# Minibinder design against a bacterial four helix bundle protein

The target is a four helix bundle protein from bacteria.

Target sequence: MKRQSDENNPVLTKSYDFALKIIEVYKILSDNKEYVLSKQVLRSGTSIGANVEEGIGGHTLRDFAAKFSIAYKEARESKYWLRLLRDSNYLKPEIANTRINDCEELIRLIGAILRTTKQKIADEEKKKNTKNTE

Starting binder sequence: GLAKLKARAEKARKKAERALRQLKDPDSMPAQQLSIMLDALMPLVKKVSEVDDDDADENDVELMEDLAQSLEWAIRQLQ

A model of the two together, with the target as the first chain:
Amino acid sequence: MKRQSDENNPVLTKSYDFALKIIEVYKILSDNKEYVLSKQVLRSGTSIGANVEEGIGGHTLRDFAAKFSIAYKEARESKYWLRLLRDSNYLKPEIANTRINDCEELIRLIGAILRTTKQKIADEEKKKNTKNTE
Amino acid sequence: GLAKLKARAEKARKKAERALRQLKDPDSMPAQQLSIMLDALMPLVKKVSEVDDDDADENDVELMEDLAQSLEWAIRQLQ
């Protein structure tokens, strides 16, 4: 049942596909003997989906928000590394720009989910404060 | 083009609002996560819909298509 609701979930699918594409970028850079920035982008780019998975598997809205906050930060860091790799000529613009667009898509989606989650948490705290003043 | 995708997304949005009103177990984590997904996607659809069809580029079309598909997926989970 939970497995069926996770299948084709856009945030899971997009973050996993991005991780696979980042592994391809890592292999390209390693083949060209770039071993430092490639590891940085590998870590951040594959961490997005890992944190999304942990958030979806969590039991509370707070745990969900915490994991999506990390995923959001990793997506922004990944975009930074991809821009550096493009602008330093380590990665061809046609490859880098496509990955940057993918990353921007994740930033928009994860950011919207995170903002909505934080609003729901704030609304719940407001209800608790009203209840406590009785 | 973009006009067709806007209509598809608006249809999905209206269906999503109905499905949210009909939730039987709204406090479960799966239901809350689906509600969050729908609430997050609807403003994004609205923002892309404000792009003039004549000014739309390839990225705008792809984004609207992705948003429509995501809304449709979420609706199927609520049914």
């Amino acid at each position: 049942m939970k497995r069926q609701s996770d299948e084709n979930n856009p945030v899971l699918t997009k973050s996993y596909d991005f991780a696979l594409k980042i592994i391809e970028v890592y292999k390209i850079l390693s083949d060209n003997k770039e071993y430092v920035l490639s590891k940085q982008v590998l870590r951040s780019g594959t961490s997005i989906g890992a944190n999304v998975e942990e958030g979806i598997g969590g039991h509370t809205l707070r745990d969900f928000a915490a994991k999506f906050s990390i995923a959001y930060k990793e997506a922004r860091e990944s975009k930074y590394w991809l821009r550096l790799l493009r602008d330093s000529n380590y990665l061809k613009p046609e490859i880098a720009n496509t990955r940057i667009n993918d990353c921007e898509e994740l930033i928009r989606l994860i950011g919207a989910i995170l903002r909505t989650t934080k609003q729901k948490i704030a609304d719940e705290e407001k209800k608790k404060n009203t209840k406590n003043t009785e | 083009g973009l006009a067709k995708l806007k209509a598809r997304a608006e249809k999905a949005r209206k269906k999503a609002e109905r499905a949210l009103r009909q939730l039987k177990d709204p406090d479960s984590m799966p239901a809350q996560q689906l509600s969050i997904m729908l609430d997050a996607l609807m403003p994004l659809v609205k923002k892309v819909s404000e792009v003039d069809d004549d000014d739309a580029d390839e990225n705008d079309v792809e984004l609207m298509e992705d948003l429509a598909q995501s809304l449709e997926w979420a609706i199927r989970q609520l049914q």

All structures here are computed, so every effect on binding is a prediction rather than a measurement.

## 1. Glu50Ala

If Glu50Ala is tested, it should come out level with the baseline, which is the starting design. Position 50, on the binder's second helix, has no lasting contact with the target as either residue. The replacement is not kept.

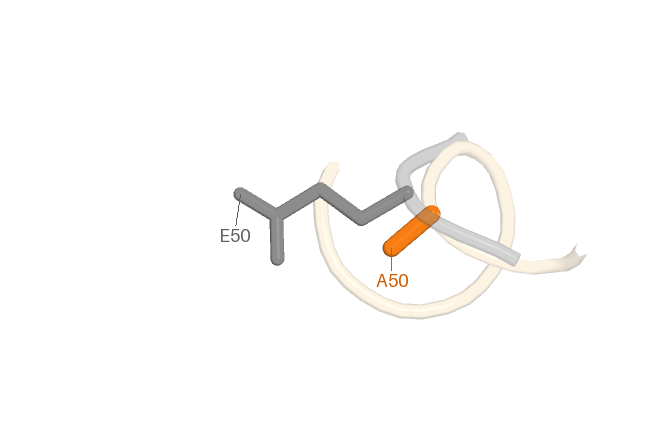
Glu50Ala has no target residue near enough to draw; close-ups show old side chains in gray, new ones in orange and target residues in blue. The close-ups each come from a single predicted structure, whose polar contacts are dashed; the description keeps to bonds found in a majority of the models.

## 2. Ile36Lys, Ala40Leu, Leu44Phe

Judged against the baseline, this mutant's predicted hold is far looser. In the baseline, Ile36 nestles among the target's Phe64, Ile113, Thr116, Thr117 and Lys120, while Ala40 and Leu44 rest against its Ala112. The mutant cannot be placed reliably. Burying a charge or crowding this face of the second helix could be responsible, and all three replacements are dropped.

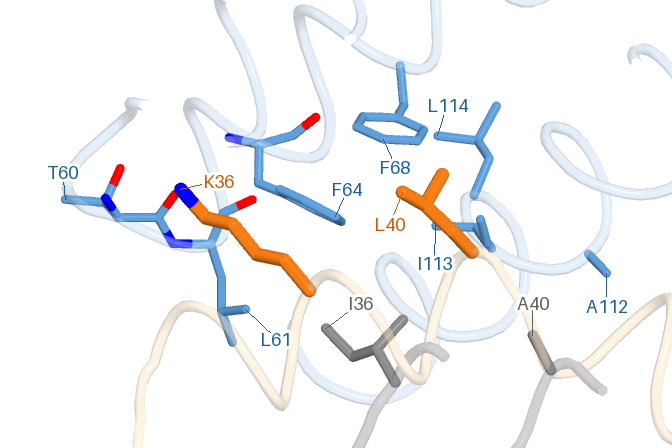
Ile36Lys and Ala40Leu, laid onto the baseline pose, with target Phe64, Ala112 and Ile113.

## 3. Asn59Asp

The binder bearing Asn59Asp is predicted to stick about as well as the baseline. Neither side chain engages the target steadily from this spot on the third helix, so the added charge has no evident partner. Asn59 stays.

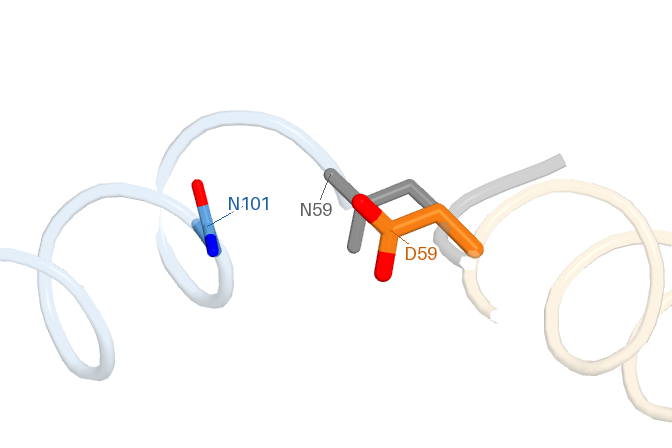
Asn59Asp beside target Asn101.

## 4. Gln33Met

Gln33Met is worth a look, because it is predicted to impair binding. The binder's Gln33 hydrogen-bonds to the backbone of target Ile56 and lies against Ile56 and Phe64. Methionine retains only the Phe64 contact, and the binder shifts, pulling its Ile36 off Phe64 and its Met37 off target Val11. The glutamine amide probably helps position the second helix, and it stays.

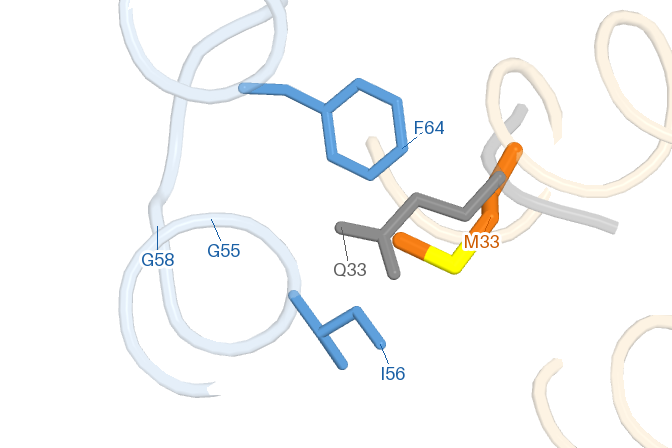
Gln33Met with target Gly55, Ile56, Gly58 and Phe64.

## 5. Ile36Phe, Asp39His, Asp66Thr

If tested, this mutant should come out far behind the baseline. It has no dependable pose. The replacements put a large ring at the enclosed Ile36 site, alter a residue that only grazes target Thr116 and Lys120, and remove Asp66's salt bridge to target Lys14. Crowding at 36 is plausible but not isolated, and none is kept.

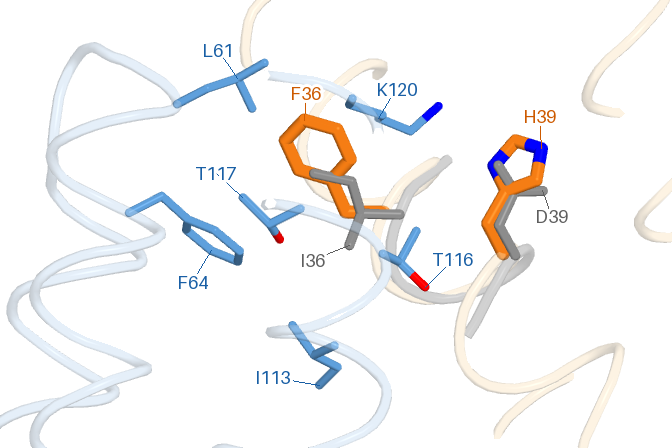
Ile36Phe and Asp39His, laid onto the baseline pose, with target Phe64, Ile113, Thr116 and Lys120.

## 6. Gln33Leu

Against the baseline, the Gln33Leu mutant's computed hold is far looser. Like methionine, leucine reaches target Phe64 but cannot hydrogen-bond to the Ile56 backbone. The binder's Ile36 also loses target Phe64 and Ile113, and a new salt bridge from its Glu62 to target Lys14 does not compensate. Hydrophobic contact alone seems insufficient at 33, so glutamine remains.

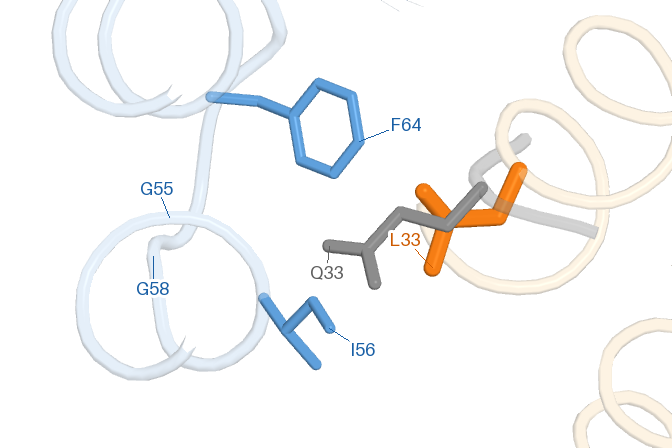
Gln33Leu with target Gly55, Ile56, Gly58 and Phe64.

## 7. Gln33Lys, Ile36Arg, Leu41His

The binder bearing these replacements is expected to stick far worse than the baseline, and its placement is uncertain. Long cationic side chains replace both residues that lie against target Phe64, while Leu41 only brushed target Leu109. Charge beside a nonpolar surface is a likely problem, though the effects cannot be separated. The mutant is discarded.

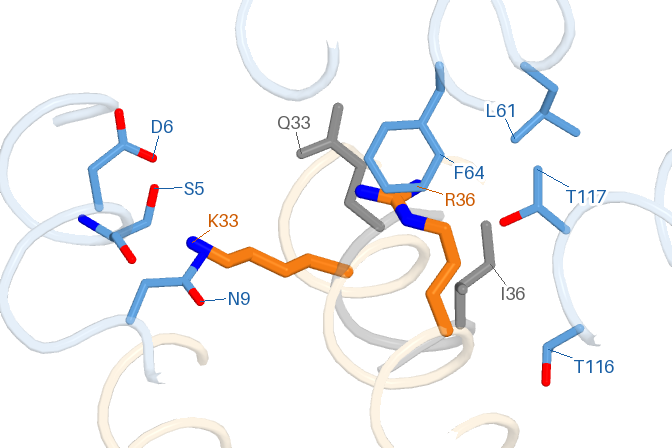
Gln33Lys and Ile36Arg, laid onto the baseline pose, with target Leu61, Phe64, Thr116 and Thr117.

## 8. Asp39Glu, Ala40Arg, Leu63Arg

This mutant merits attention because it is predicted to weaken binding. The longer Glu39 forms a salt bridge with target Lys120. However, Arg40 trades alanine's contact with target Ala112 for Thr116, and Arg63 brings a positive charge close to target Arg108, which leucine merely skimmed. The pose moves, and the binder's Ile36 leaves target Phe64 and Ile113. Bulk and repulsion may outweigh the new bridge, and the baseline stands.

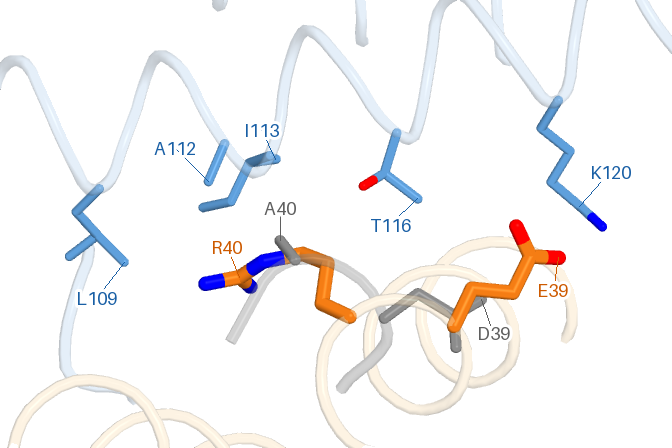
Asp39Glu and Ala40Arg with target Ala112, Ile113, Thr116 and Lys120.

## 9. Ala40Ser, Leu44Gly, Asn59Asp

If tested, this mutant should finish about even with the baseline. Ser40 keeps alanine's packing against target Ala112 and Ile113 and adds hydrogen bonds to Thr116 and the Ala112 backbone. Gly44 gives up leucine's contact with Ala112, and Asp59 again has no steady partner. A small polar residue evidently fits at 40, though its gains may be offset at 44. Nothing is carried forward.

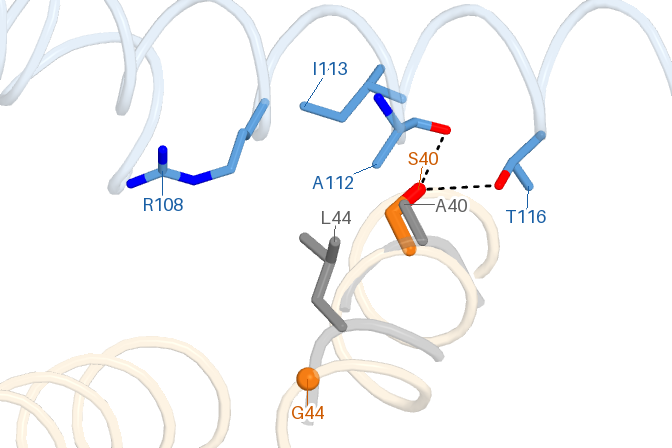
Ala40Ser and Leu44Gly with target Arg108, Ala112, Ile113 and Thr116.

## 10. Met29Gln, Gln32Arg, Gln33Leu

Relative to the baseline, this mutant's modeled grip is far looser, and its pose is unreliable. Originally, Met29 covers the target's His59, Thr60 and Leu61, Gln32 touches Leu61, and Gln33 bonds to the Ile56 backbone. Gln33Leu causes a large predicted loss by itself, so this result says little about the other two. All are dropped.

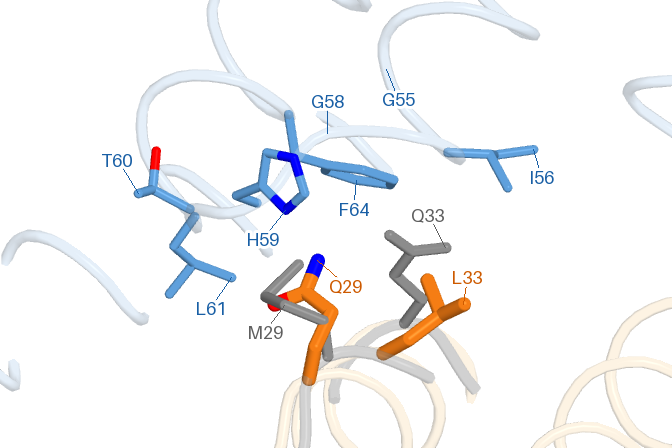
Met29Gln and Gln33Leu with target Ile56, His59, Thr60, Leu61 and Phe64.

## 11. Met29Leu

The binder bearing Met29Leu is predicted to stick worse than the baseline. Leucine meets the same target residues, His59, Thr60 and Leu61, although the binder's nearby Gln32 loses Leu61. The contacts explain little here; methionine's flexible, unbranched chain may simply follow this loop better. Met29 stays.

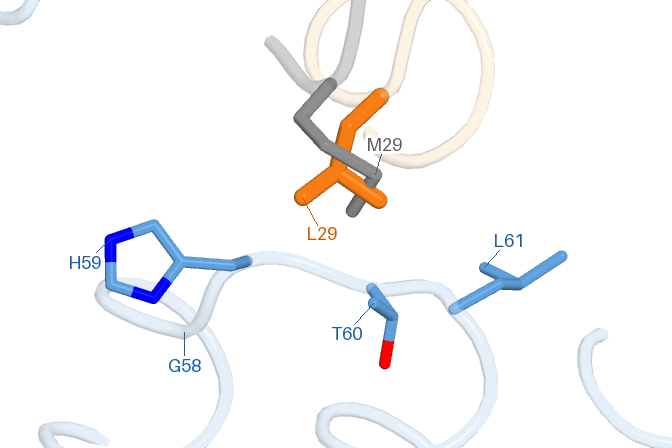
Met29Leu with target Gly58, His59, Thr60 and Leu61.

## 12. Gln33Gly

Gln33Gly is worth examining, because it lowers predicted binding. Without a side chain, position 33 loses its hydrogen bond and only skims target Ile56 and Gly58. The binder slides, with its Ile36 moving onto target Thr60 and Leu61 as its Met29 leaves them. Glycine, methionine and leucine all lack the amide, which supports a role for that bond. Gln33 is retained.

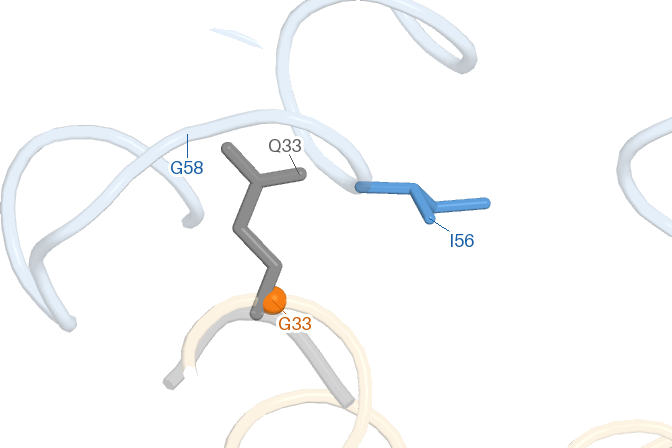
Gln33Gly, with the baseline laid onto the new pose, beside target Ile56 and Gly58.

## 13. Gln32Leu

If Gln32Leu is tested, it should come out on a par with the baseline. Leucine loses glutamine's contact with target Leu61 and finds no lasting substitute. The binder's Gln33 also stops packing against target Ile56 but keeps its hydrogen bond. Both lost contacts appear dispensable, and the baseline is unchanged.

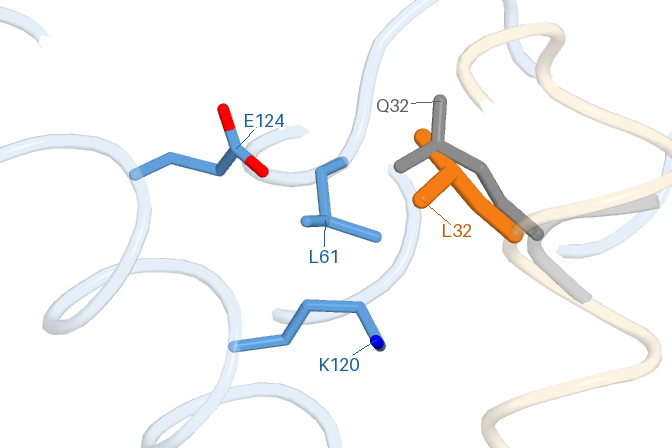
Gln32Leu with target Leu61, Lys120 and Glu124.

## 14. Asp66Pro

Judged against the baseline, the Asp66Pro mutant's predicted hold is far firmer. Asp66, on the third helix, pairs with target Lys14 but also sits near the like-charged target Glu105. Proline gives up both interactions and rests against target Pro10 and Leu109. The pose shifts, bringing the binder's Met29 to target Phe64, its Gln32 to Lys120 and its Asn59 to Arg108, while its Ile36 leaves Ile113.

Proline usually strains a helix, so the gain may reflect this new seating more than the ring itself. The mutant becomes the baseline.

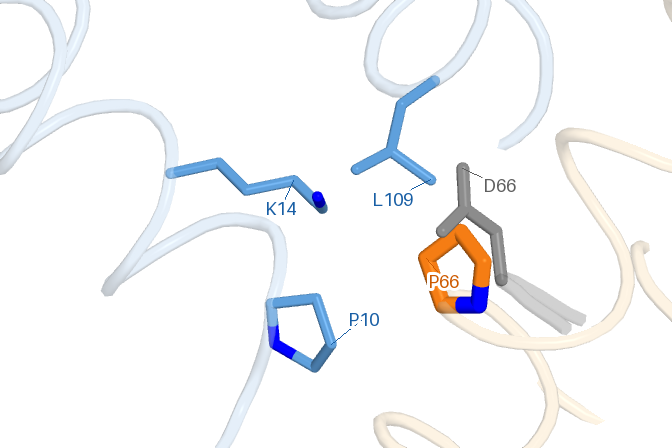
Asp66Pro, with the earlier binder laid onto the new pose, beside target Pro10, Lys14 and Leu109.

## 15. Pro66Asp, Leu71Val, Leu78Val

The binder bearing these replacements is predicted to stick better than the Pro66 baseline. The restored Asp66 keeps the packing against target Pro10 and Leu109 and regains the Lys14 salt bridge, despite again lying near Glu105. Positions 71 and 78, on the third helix, have no steady target contact as leucine or valine.

Proline is therefore not needed for this packing. The valines may alter how the binder's helices sit together, though no mutant tests either alone. All three replacements enter the baseline.

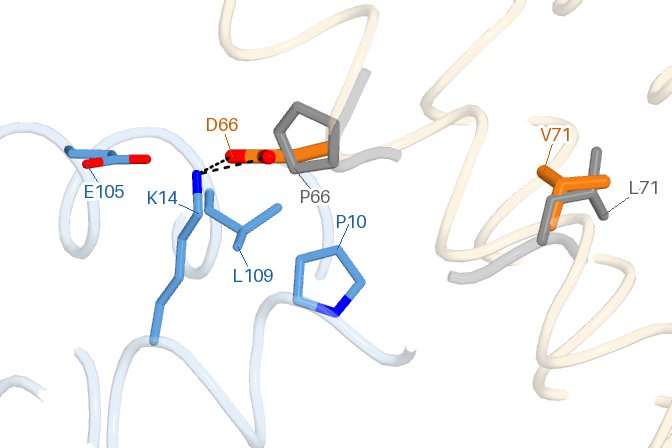
Pro66Asp and Leu71Val with target Pro10, Lys14, Glu105 and Leu109.

## 16. Ser49Asn, Asp66Asn, Gln79Glu

This mutant is worth a look, because it leaves predicted binding about where it was. Asn66 still lies against target Pro10, Lys14 and Leu109, exchanging the salt bridge and nearby repulsion for a hydrogen bond to Glu105. Positions 49 and 79 stay clear of the target. Packing seems to matter more than charge at 66, and none of the replacements is adopted.

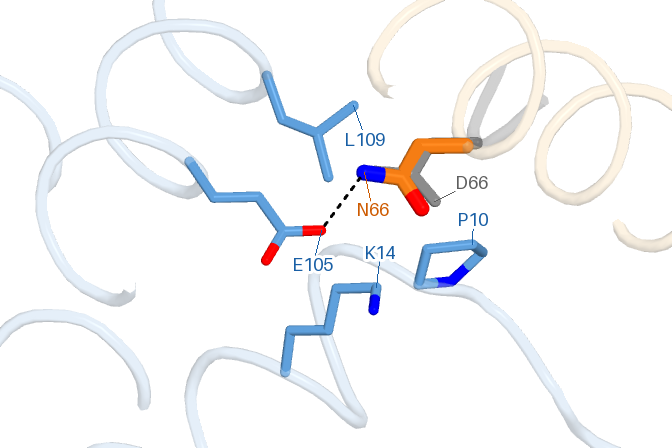
Asp66Asn with target Pro10, Lys14, Glu105 and Leu109.

## 17. Glu62Lys

If Glu62Lys is tested, it should come out level with the baseline. Glu62, on the third helix, forms a salt bridge with target Arg108 while pressing against the like-charged target Glu105. Lysine keeps the Glu105 contact and removes both the bridge and the repulsion, which may cancel out. Glu62 stays.

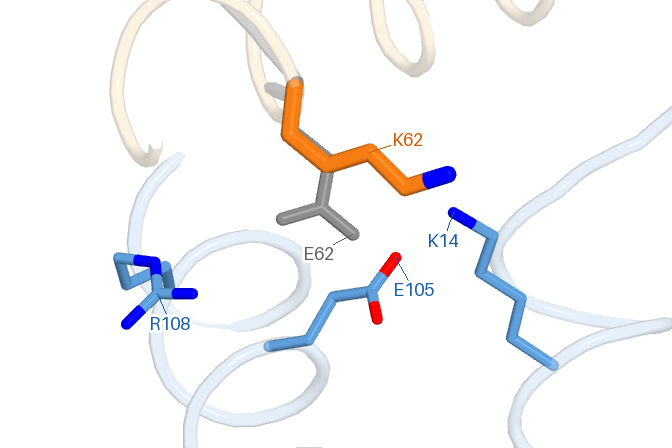
Glu62Lys with target Lys14, Glu105 and Arg108.

## 18. Ser49Asn

Against the baseline, the Ser49Asn mutant's computed hold is neither firmer nor looser. Neither residue engages the target from this part of the second helix. Small changes elsewhere, including a hydrogen bond from binder Ser70 to target Asn9, bring no net benefit. Ser49 remains.

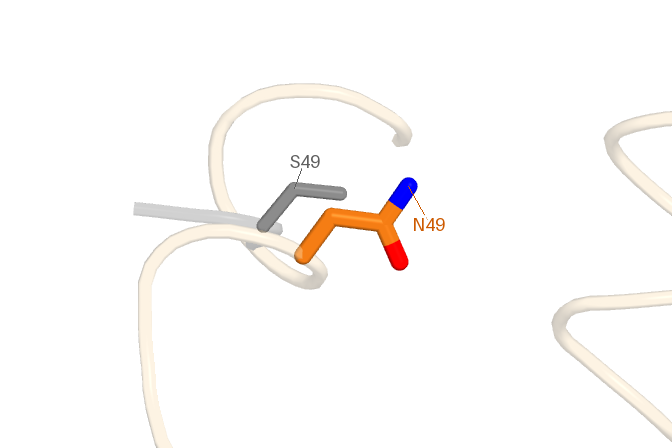
Ser49Asn, with no target residue near enough to draw.

## 19. Ser70Ile

The binder bearing Ser70Ile is expected to stick about as well as the baseline. Serine only brushes target Asn9 and Pro10, whereas isoleucine settles against both and reaches Val11 and Leu109. Meanwhile, the binder's Ile36 swaps its packing on target Thr116 for a backbone hydrogen bond. The contacts do not show why the extra packing gains nothing, and it is not kept.

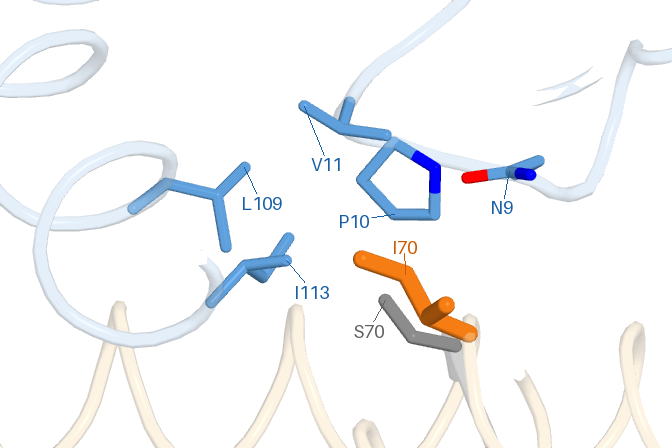
Ser70Ile with target Asn9, Pro10, Val11, Leu109 and Ile113.

## What this target wants from a binder

The best design is mutant 15, which has a confidently modeled interface and is predicted to bind far better than the start.

Final binder sequence: GLAKLKARAEKARKKAERALRQLKDPDSMPAQQLSIMLDALMPLVKKVSEVDDDDADENDVELMEDLAQSVEWAIRQVQ

It differs from the start only by Leu71Val and Leu78Val. Neither valine holds a contact with the target, so their joint effect is presumably indirect.

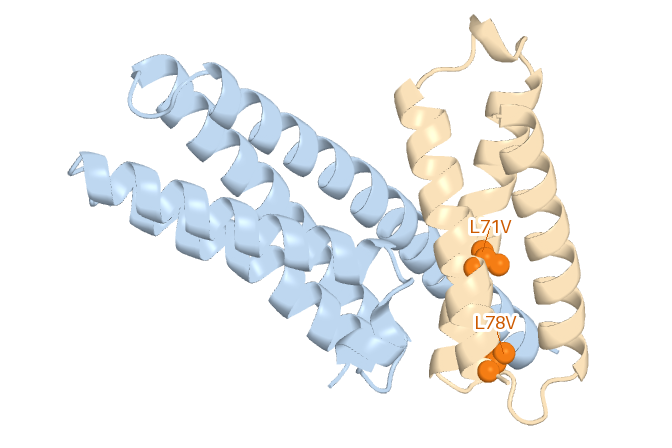
The final complex, with the target in pale blue, the binder in pale orange and the side chains that differ from the start as orange spheres.

On the binder's second helix, the predictions favor a flexible methionine at 29, against the target's His59 to Leu61 and Phe64, and glutamine at 33, bonded to the target's Ile56 backbone. They also favor keeping isoleucine at 36, among target Phe64, Thr116, Thr117 and Lys120, and a small residue at 40. The evidence for these last two comes only from combined replacements.

On the third helix, they favor a compact residue at 66, either aspartate or asparagine, seated against target Pro10 and Leu109, with the valines retained at 71 and 78. In this pose, the binder's Asn59 and Glu62 engage target Arg108, its Leu63 and Leu67 meet Leu109, and its Trp73 rests on Asn8 and Asn9. Either charge is tolerated at 62.

The predictions argue against removing the amide at 33 or putting leucine at 29 and, less directly, against bulky or charged residues at 36 and 40. Added salt bridges and packing are no guarantee of a predicted gain, and the mutants that improve are those that seat position 66 against both Pro10 and Leu109 while preserving Gln33's hydrogen bond.